The target was FAD:protein FMN transferase from Gammaproteobacteria.

Target sequence: MQGNNLIKDIPDLYVDLSSIAKGFGVDVVADYFEQLGVADYLVEVGGEIRLKGKNVEGVPWRIAIEKPTEDGSRAIQEVIEPGNMAVATSGDYRNYFEQDGVRYSHLINPKTGKPIANHVVSVTVLNPSCMTADALATAFSVMGEEKAIALANKEKLAVLLIVKTEQGFKEYPSDVFVPYMKQK

Starting nanobody, numbered sequentially rather than by an antibody scheme: QVQLVESGGGSVQAGGSLRLSCAASGVISRIYSMGWFRQAPGKQREFVAAIRWSDGYTYYADSVKGRFTITRDNAKNTMYLQMDSLKPEDTAVYYCNAEVFTRIYLQHDYWGQGTQVTVSS

Here is the predicted structure of the unmutated complex.
């Protein structure tokens, strides 16, 4: 067996090819810009991003990480400066108390009668390849925060999960991701 | 997409207090931070205070620390600046600012029209 430790560590993992097509398209365009010697760019397809250099104001790119709101809109949870990097996000931003075909009861802990405490609402991945980031974000979105962070730390991957808890939204960064969350 | 309306400015004697308000409307869920800047005649606009909208964390310029307090009221989508122990050098037009991400990679600043604060000696 050769070089597939991530796949081995996620035994039920499979990747929907339609979910990674955007990241591949982003990489194709970004690689073309690299061939042309473009120093500053941001390439975005369907929310998947690869960026380099500085924005039009002459400062490093700043990327917002979103969280859902009760009305279905998206609010700002964090802002990061990724550097020369791809940024991919996967998750369910809809109103999860009313939206997913299950009312409050699917979110109810049968033992306590209270809402289930944790629900991963988004996963953000940083990686030099947007295709890789896109695939990893999708994979991590289905495994829960404890398992996802343990694997991300083992594989030294930059990952942030946002989890809805009884107390609000909580951030679970991998060790590699933490430096991107520096205070301004 | 975000509109900011300041109020609460006016004239006061040195040592007095004023409370500025800034009401936000529009797509307020996209606000990352709100804050106050001021500009005295003949000077550059300078930072005064800011509050991060997601968690309420506050920032102050050194010149106002301990005298000014920024707060917010989420129910009213309103930010406040309590200005105590006012000095003549605090005389300026005070501008409300909101930092908004219209796309995850596209930040814009929105500004109010400003409110005059005059501190006489």
């Amino acid at each position: 067996m050769q070089g597939n430790n991530l796949i081995k560590d996620i035994p039920d993992l499979y990747v929907d090819l339609s979910s990674i097509a955007k990241g591949f398209g982003v990489d194709v365009v970004a690689d073309y810009f690299e061939q042309l010697g473009v120093a500053d760019y941001l390439v975005e397809v369907g929310g998947e991003i690869r960026l380099k250099g500085k924005n039009v104001e002459g400062v490093p790119w700043r990327i917002a990480i979103e969280k859902p709101t009760e009305d279905g809109s998206r609010a700002i949870q964090e802002v990061i400066e990724p550097g020369n990097m791809a940024v991919a996000t996967s998750g369910d931003y809809r109103n999860y108390f009313e939206q997913d075909g299950v009312r409050y009861s699917h979110l109810i802990n049968p033992k306590t009668g209270k809402p289930i405490a944790n629900h991963v609402v988004s996963v953000t991945v940083l990686n030099p390849s947007c295709m890789t980031a896109d695939a990893l974000a999708t994979a991590f979105s289905v495994m829960g925060e404890e398992k996802a962070i343990a694997l991300a730390n083992k594989e030294k991957l930059a990952v942030l999960l946002i989890v809805k808890t009884e107390q609000g939204f909580k951030e679970y960064p991998s060790d590699v991701f933490v430096p991107y969350m520096k205070q301004k | 997409q975000v509109q900011l309306v300041e109020s609460g400015g006016g004239s006061v004697q040195a040592g007095g207090s004023l409370r500025l308000s800034c009401a936000a409307s529009g797509v307020i869920s996209r606000i990352y931070s709100m804050g106050w800047f001021r500009q005295a005649p003949g000077k550059q606009r300078e930072f005064v205070a800011a509050i991060r909208w997601s968690d309420g964390y506050t920032y102050y310029a050194d010149s106002v620390k301990g005298r000014f307090t920024i707060t917010r009221d989420n129910a009213k989508n309103t930010m406040y600046l309590q200005m105590d122990s006012l000095k003549p050098e605090d005389t300026a037009v005070y501008y409300c600012n909101a930092e908004v991400f219209t796309r995850i990679y596209l930040q814009h600043d929105y500004w109010g029209q400003g409110t005059q604060v005059t501190v006489s000696s």

All structures and binding effects described here were computed, and none was measured.

## Positions 29 and 59

Mutating the binder's serine 29 to arginine and tyrosine 59 to serine yielded a far looser predicted binder. In the parent, the best design at each stage, Ser29 of CDR1 grazed target Ser73 to Ile76, and Tyr59 of CDR2 grazed target Gln183 and Lys184. The variant could not be placed reliably on the target, and neither mutation could be singled out as the cause.

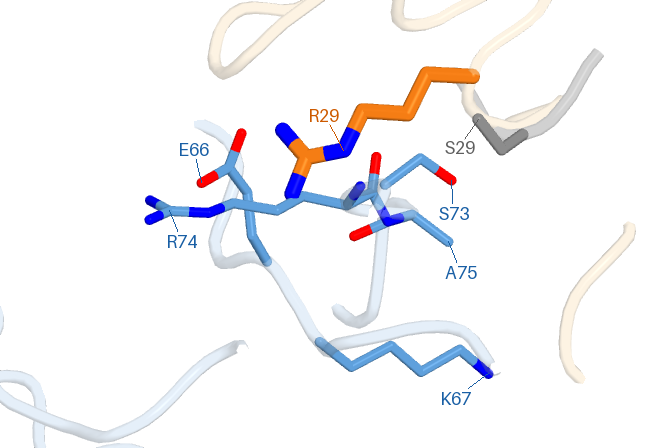
Serine 29 to arginine, overlaid on the parent's pose near target Ser73, Arg74 and Ala75, with the old side chain gray, the new one orange and target residues blue. The close-ups each come from a single predicted structure, whose polar contacts are dashed; the text counts only contacts that most of the models share.

## Positions 29 and 32

With serine 29 changed to glycine and tyrosine 32 to valine, affinity was estimated to be far below the parent's. Gly29 made no stable contact, while Val32, also in CDR1, still met target Ile76 and Val79. Valine may have covered this hydrophobic patch less fully, or glycine may have loosened the loop.

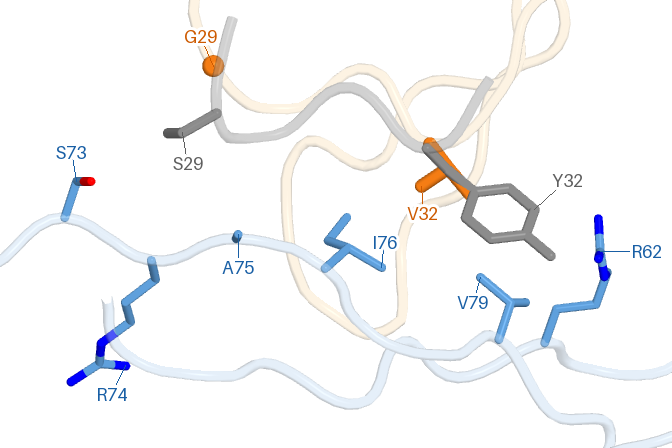
Tyrosine 32 to valine and serine 29 to glycine, with target Ser73, Arg74, Ile76 and Val79.

## Position 59

In simulations, the tyrosine 59 to histidine variant was predicted to bind about as favorably as the parent, which was retained. The smaller ring lost tyrosine's marginal contact with target Gln183 and Lys184, suggesting that this contact had contributed little.

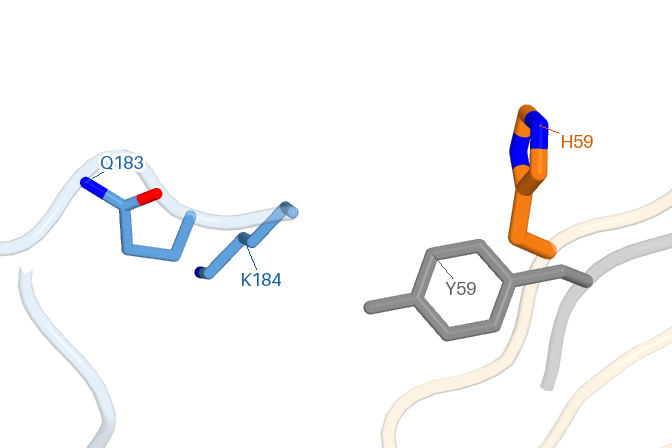
Tyrosine 59 to histidine, with target Gln183 and Lys184.

## Position 101

Changing phenylalanine 101 to tyrosine gave a much weaker predicted binder, with no dependable pose. In the parent, this CDR3 ring lay against target Arg62, Ala64, Ile76 and Val79. Tyrosine adds only a hydroxyl, which may have lacked room or a hydrogen-bonding partner in that largely nonpolar site.

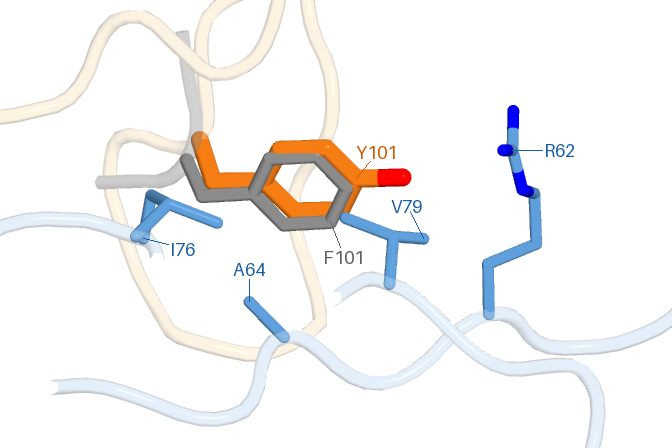
Phenylalanine 101 to tyrosine, with target Arg62, Ala64, Ile76 and Val79.

## Positions 30 and 101

For arginine 30 to threonine together with phenylalanine 101 to tyrosine, estimated affinity was far lower than the parent's, and the pose was again uncertain. Arg30 of CDR1 had formed a salt bridge with target Glu66 and a hydrogen bond to the backbone of target Arg74. Threonine is short and uncharged, but because Tyr101 alone caused a large predicted loss, its own cost remained unknown.

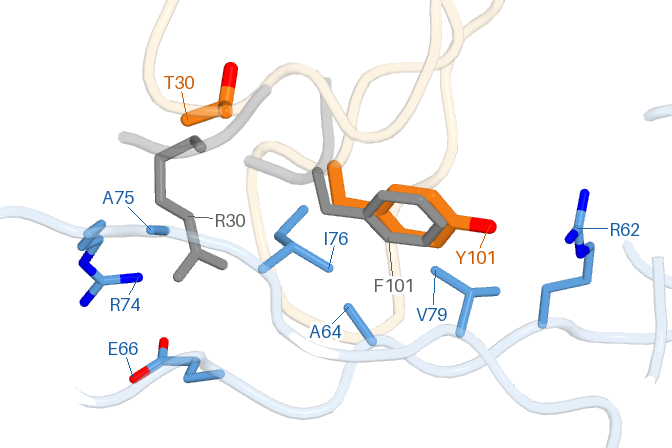
Phenylalanine 101 to tyrosine and arginine 30 to threonine, with target Ala64, Glu66, Arg74 and Ile76.

## Position 59 again

The tyrosine 59 to tryptophan variant was predicted to bind more favorably than the parent and took its place. Where tyrosine had only brushed the target, Trp59 lay against target Lys182 and Lys184 and hydrogen-bonded to the Lys182 backbone. The larger indole probably suited this site because it offers both a broad face for lysine's aliphatic stem and an NH donor. Binder Ala50 and Tyr57 also came against Lys184 and Lys182, respectively, and binder Arg52 gained a salt bridge with target Glu78.

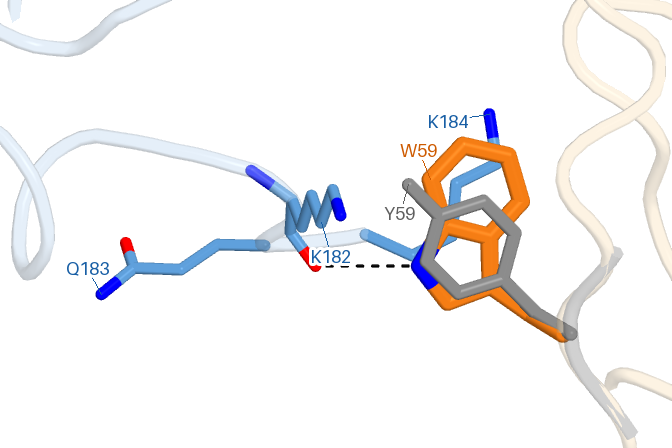
Tyrosine 59 to tryptophan, with the old binder overlaid on the new pose beside target Lys182, Gln183 and Lys184.

## Position 52

Mutating arginine 52 to lysine in CDR2 yielded a tighter predicted binder, which was carried forward. Arginine had paired with target Glu78 while lying near the like-charged target Lys182. Lysine kept that pairing, rested against Glu78 and also formed a salt bridge with target Glu171. Its compact charged tip may have fitted better between the glutamates, although binder Asp55 now lay near the like charge of Glu171.

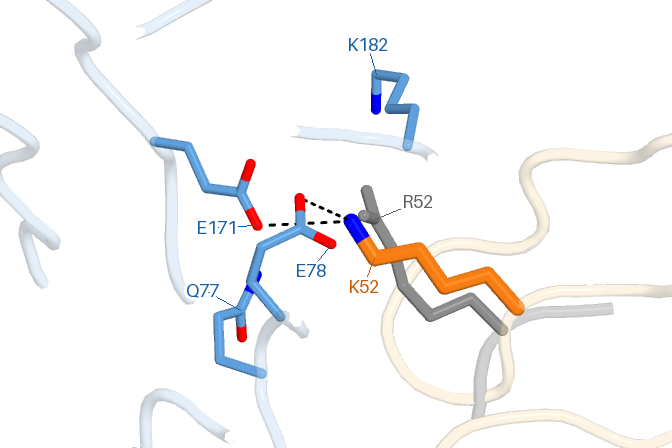
Arginine 52 to lysine, with target Glu78, Glu171 and Lys182.

## Positions 99 and 104

With glutamate 99 changed to aspartate and isoleucine 104 to leucine, both in CDR3, estimated affinity fell far below the parent's. The shorter Asp99 kept the salt bridge to target Arg62 but lost that to target Lys184. Leu104 preserved the backbone hydrogen bond to target Ala64 and the contacts with target Ile49 and Glu66, but no longer nestled against Ala64. Binder Lys52 also lost its pairing with target Glu171. Reach or branching may have mattered, though the mutations were not separated.

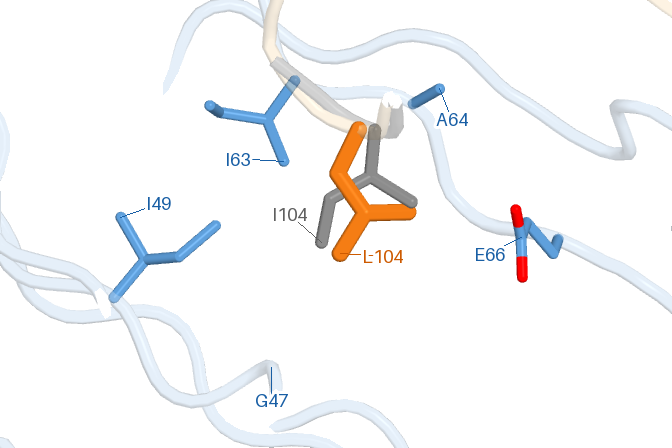
Isoleucine 104 to leucine, with target Ile49, Ala64 and Glu66.

## Position 29

In simulations, the serine 29 to asparagine variant was predicted to bind about as well as the parent and was not adopted. Serine had skimmed target Ala75 and Ile76, whereas asparagine hydrogen-bonded to target Ser73. A bond at the edge of an interface competes with water, which may explain the lack of gain.

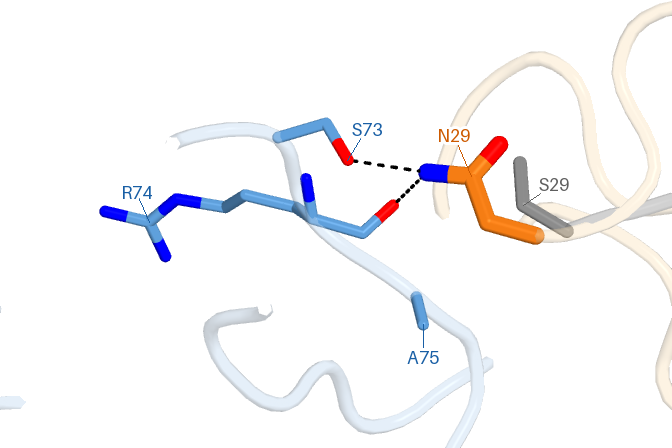
Serine 29 to asparagine, with target Ser73, Arg74 and Ala75.

## Positions 29 and 107

Combining serine 29 to asparagine with glutamine 107 to asparagine gave a tighter predicted binder, and both mutations were kept. Asn29 only grazed target Ser73 to Ile76, and in CDR3 the hydrogen bond from Gln107 to target Arg62 gave way to a faint contact. Binder Tyr32 gained a hydrogen bond to the backbone of target Gln183, while binder Glu99 lost its salt bridge to target Lys184. Since Asn29 alone had been neutral, Asn107 or the combination was probably responsible, but the contacts offered no clear explanation.

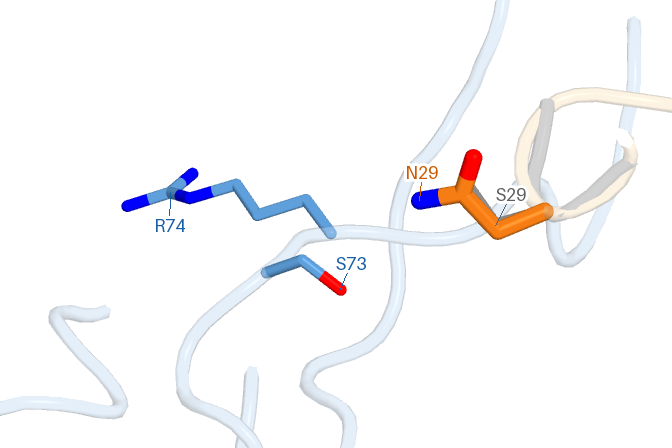
Serine 29 to asparagine, with target Ser73 and Arg74.

## Position 57

The affinity of the tyrosine 57 to serine variant was estimated to be lower than the parent's. The CDR2 ring had rested against target Lys182, whereas serine made no lasting contact. The binder's Tyr32, Ala50 and Lys52 also lost contacts with target Gln183, Lys184 and Glu78, respectively, suggesting that the ring helped to seat this side of the interface.

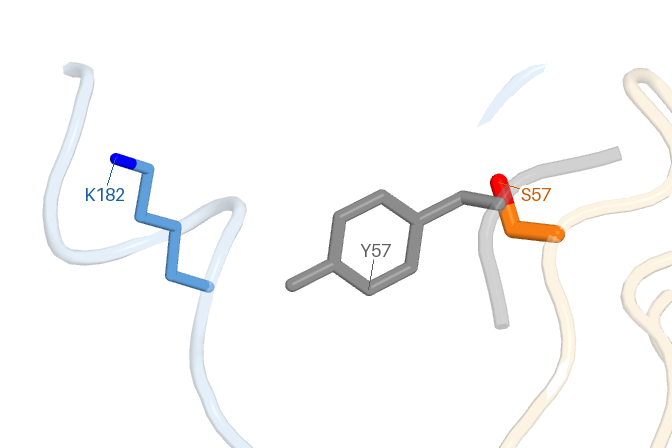
Tyrosine 57 to serine, with target Lys182.

## Positions 31 and 32

The variant carrying isoleucine 31 to tyrosine and tyrosine 32 to serine was predicted to bind far less favorably and had no reliable pose. Ile31 had only brushed target Ile76, but Tyr32 had covered target Ile76, Glu78 and Val79 and hydrogen-bonded to Glu78 and the backbone of target Gln183. Losing that ring was a plausible cause, although added bulk at position 31 could also have interfered.

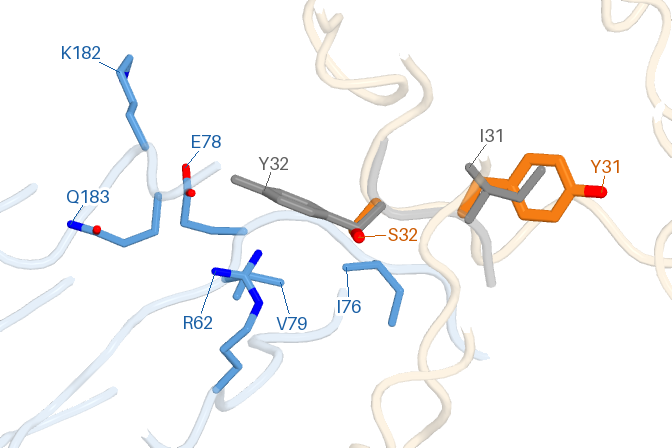
Tyrosine 32 to serine and isoleucine 31 to tyrosine, overlaid on the parent's pose near target Ile76, Glu78, Val79 and Gln183.

## Positions 33 and 104

Mutating serine 33 to glutamine and isoleucine 104 to arginine yielded a looser predicted binder. In CDR1, Gln33 lost serine's hydrogen bond to target Lys184. Arg104 kept the backbone pairing with target Ala64 and added hydrogen bonds to target Thr89 and the backbones of Gly47 and Ala64, but gave up nonpolar contact with target Ile49 and Ala64. Binder Tyr32 lost its hydrogen bonds as well. The new polar contacts apparently did not offset these combined losses.

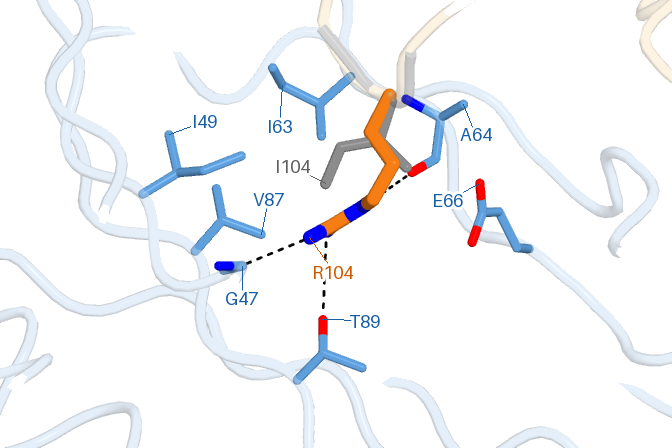
Isoleucine 104 to arginine, with target Gly47, Ile49, Ala64 and Thr89.

## Positions 33 and 57

With serine 33 changed to tyrosine and tyrosine 57 to valine, affinity was estimated to be much lower than the parent's. Neither new side chain engaged the target steadily, so their former contacts with target Lys184 and Lys182 disappeared. Binder Arg30 and Tyr32 also lost hydrogen bonds. A bulky residue at position 33 may have displaced CDR1, compounding the loss of the ring at 57.

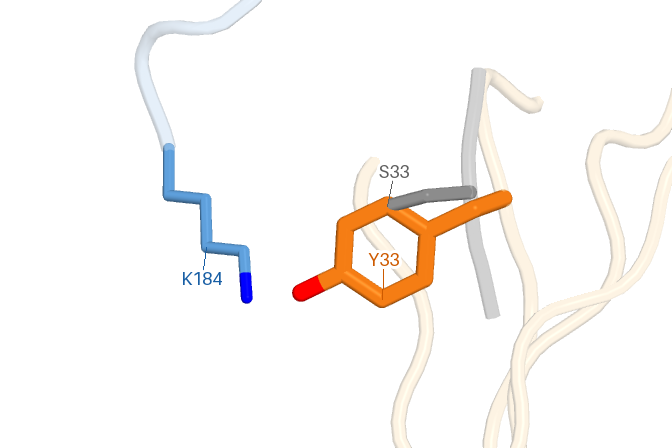
Serine 33 to tyrosine, with target Lys184.

## Positions 101 and 105

In simulations, the variant with phenylalanine 101 to serine and tyrosine 105 to aspartate was predicted to bind far less favorably than the parent. Ser101 retained only target Ile76 from phenylalanine's site. Tyr105 had lain against target Leu42 and Glu44, whereas Asp105 moved to target Asn55, Trp61 and the Arg62 backbone. Removing both rings probably cost CDR3 much of its hydrophobic surface, and aspartate may have been repelled by Glu44.

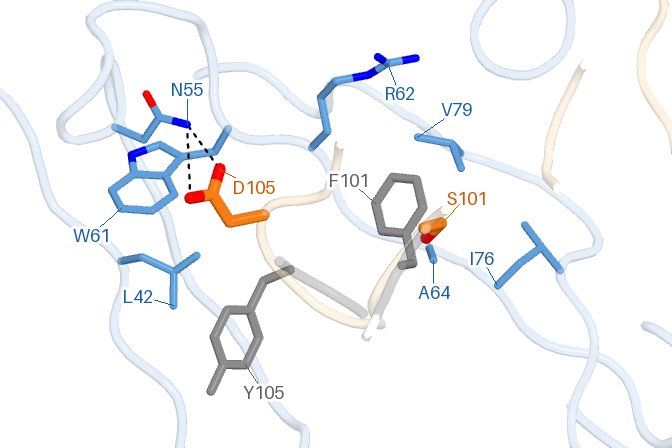
Tyrosine 105 to aspartate and phenylalanine 101 to serine, with target Leu42, Asn55, Trp61, Arg62 and Ile76.

## Position 32

Changing tyrosine 32 to tryptophan gave a weaker predicted binder. The indole still covered target Ile76, Glu78 and Val79 and touched target Gln183, but lacked tyrosine's hydrogen bonds to Glu78 and the Gln183 backbone. Binder Ala50 and Lys52 also lost packing contacts. Extra aromatic surface seemed a poor substitute for a well-placed hydroxyl.

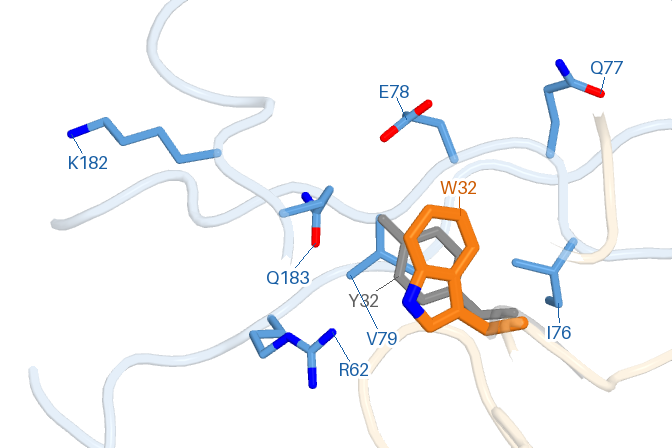
Tyrosine 32 to tryptophan, with target Ile76, Glu78, Val79 and Gln183.

## What the predictions favored

The best design carried serine 29 to asparagine, arginine 52 to lysine, tyrosine 59 to tryptophan and glutamine 107 to asparagine. It was predicted to bind far better than the starting nanobody, with a confidently modelled interface.

Final sequence: QVQLVESGGGSVQAGGSLRLSCAASGVINRIYSMGWFRQAPGKQREFVAAIKWSDGYTWYADSVKGRFTITRDNAKNTMYLQMDSLKPEDTAVYYCNAEVFTRIYLNHDYWGQGTQVTVSS

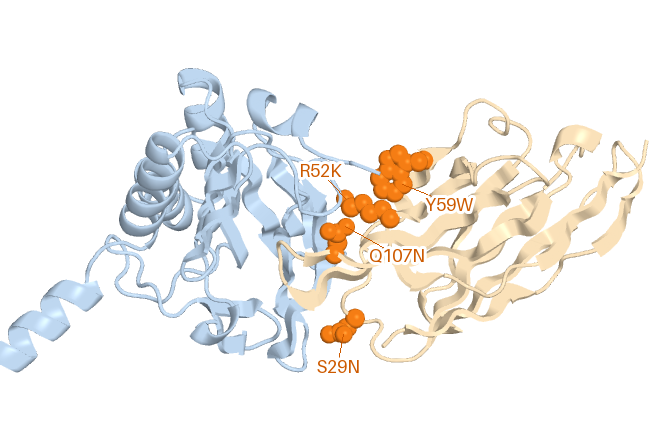
The whole final complex, with the target pale blue, the binder pale orange and side chains that differ from the start shown as orange spheres.

Over the target's strands, the predictions favored binder Phe101 against Ala64, Ile76 and Val79, and binder Tyr32 combining a ring with hydrogen bonds to Glu78 and Gln183. Along the target's Lys182 to Lys184, they favored aromatic side chains, tryptophan at binder position 59 and tyrosine at 57. Between target Glu78 and Glu171, they preferred lysine to arginine at binder position 52.

Other binder contacts were altered only in paired mutations, so their individual importance was less certain. These were Arg30 with target Glu66, the small Ser33 with Lys184, Glu99 with Arg62, the branched Ile104 with Ile49 and Ala64, and Tyr105 with Leu42 and Glu44. Asparagine at binder positions 29 and 107 was favored as a pair, for reasons that remained unclear.

The predictions argued against adding a hydroxyl at binder position 101, replacing Tyr32 with tryptophan or shrinking Tyr57, and, more tentatively, against enlarging Ser33 or trading the hydrophobic contacts of CDR3 for polar ones.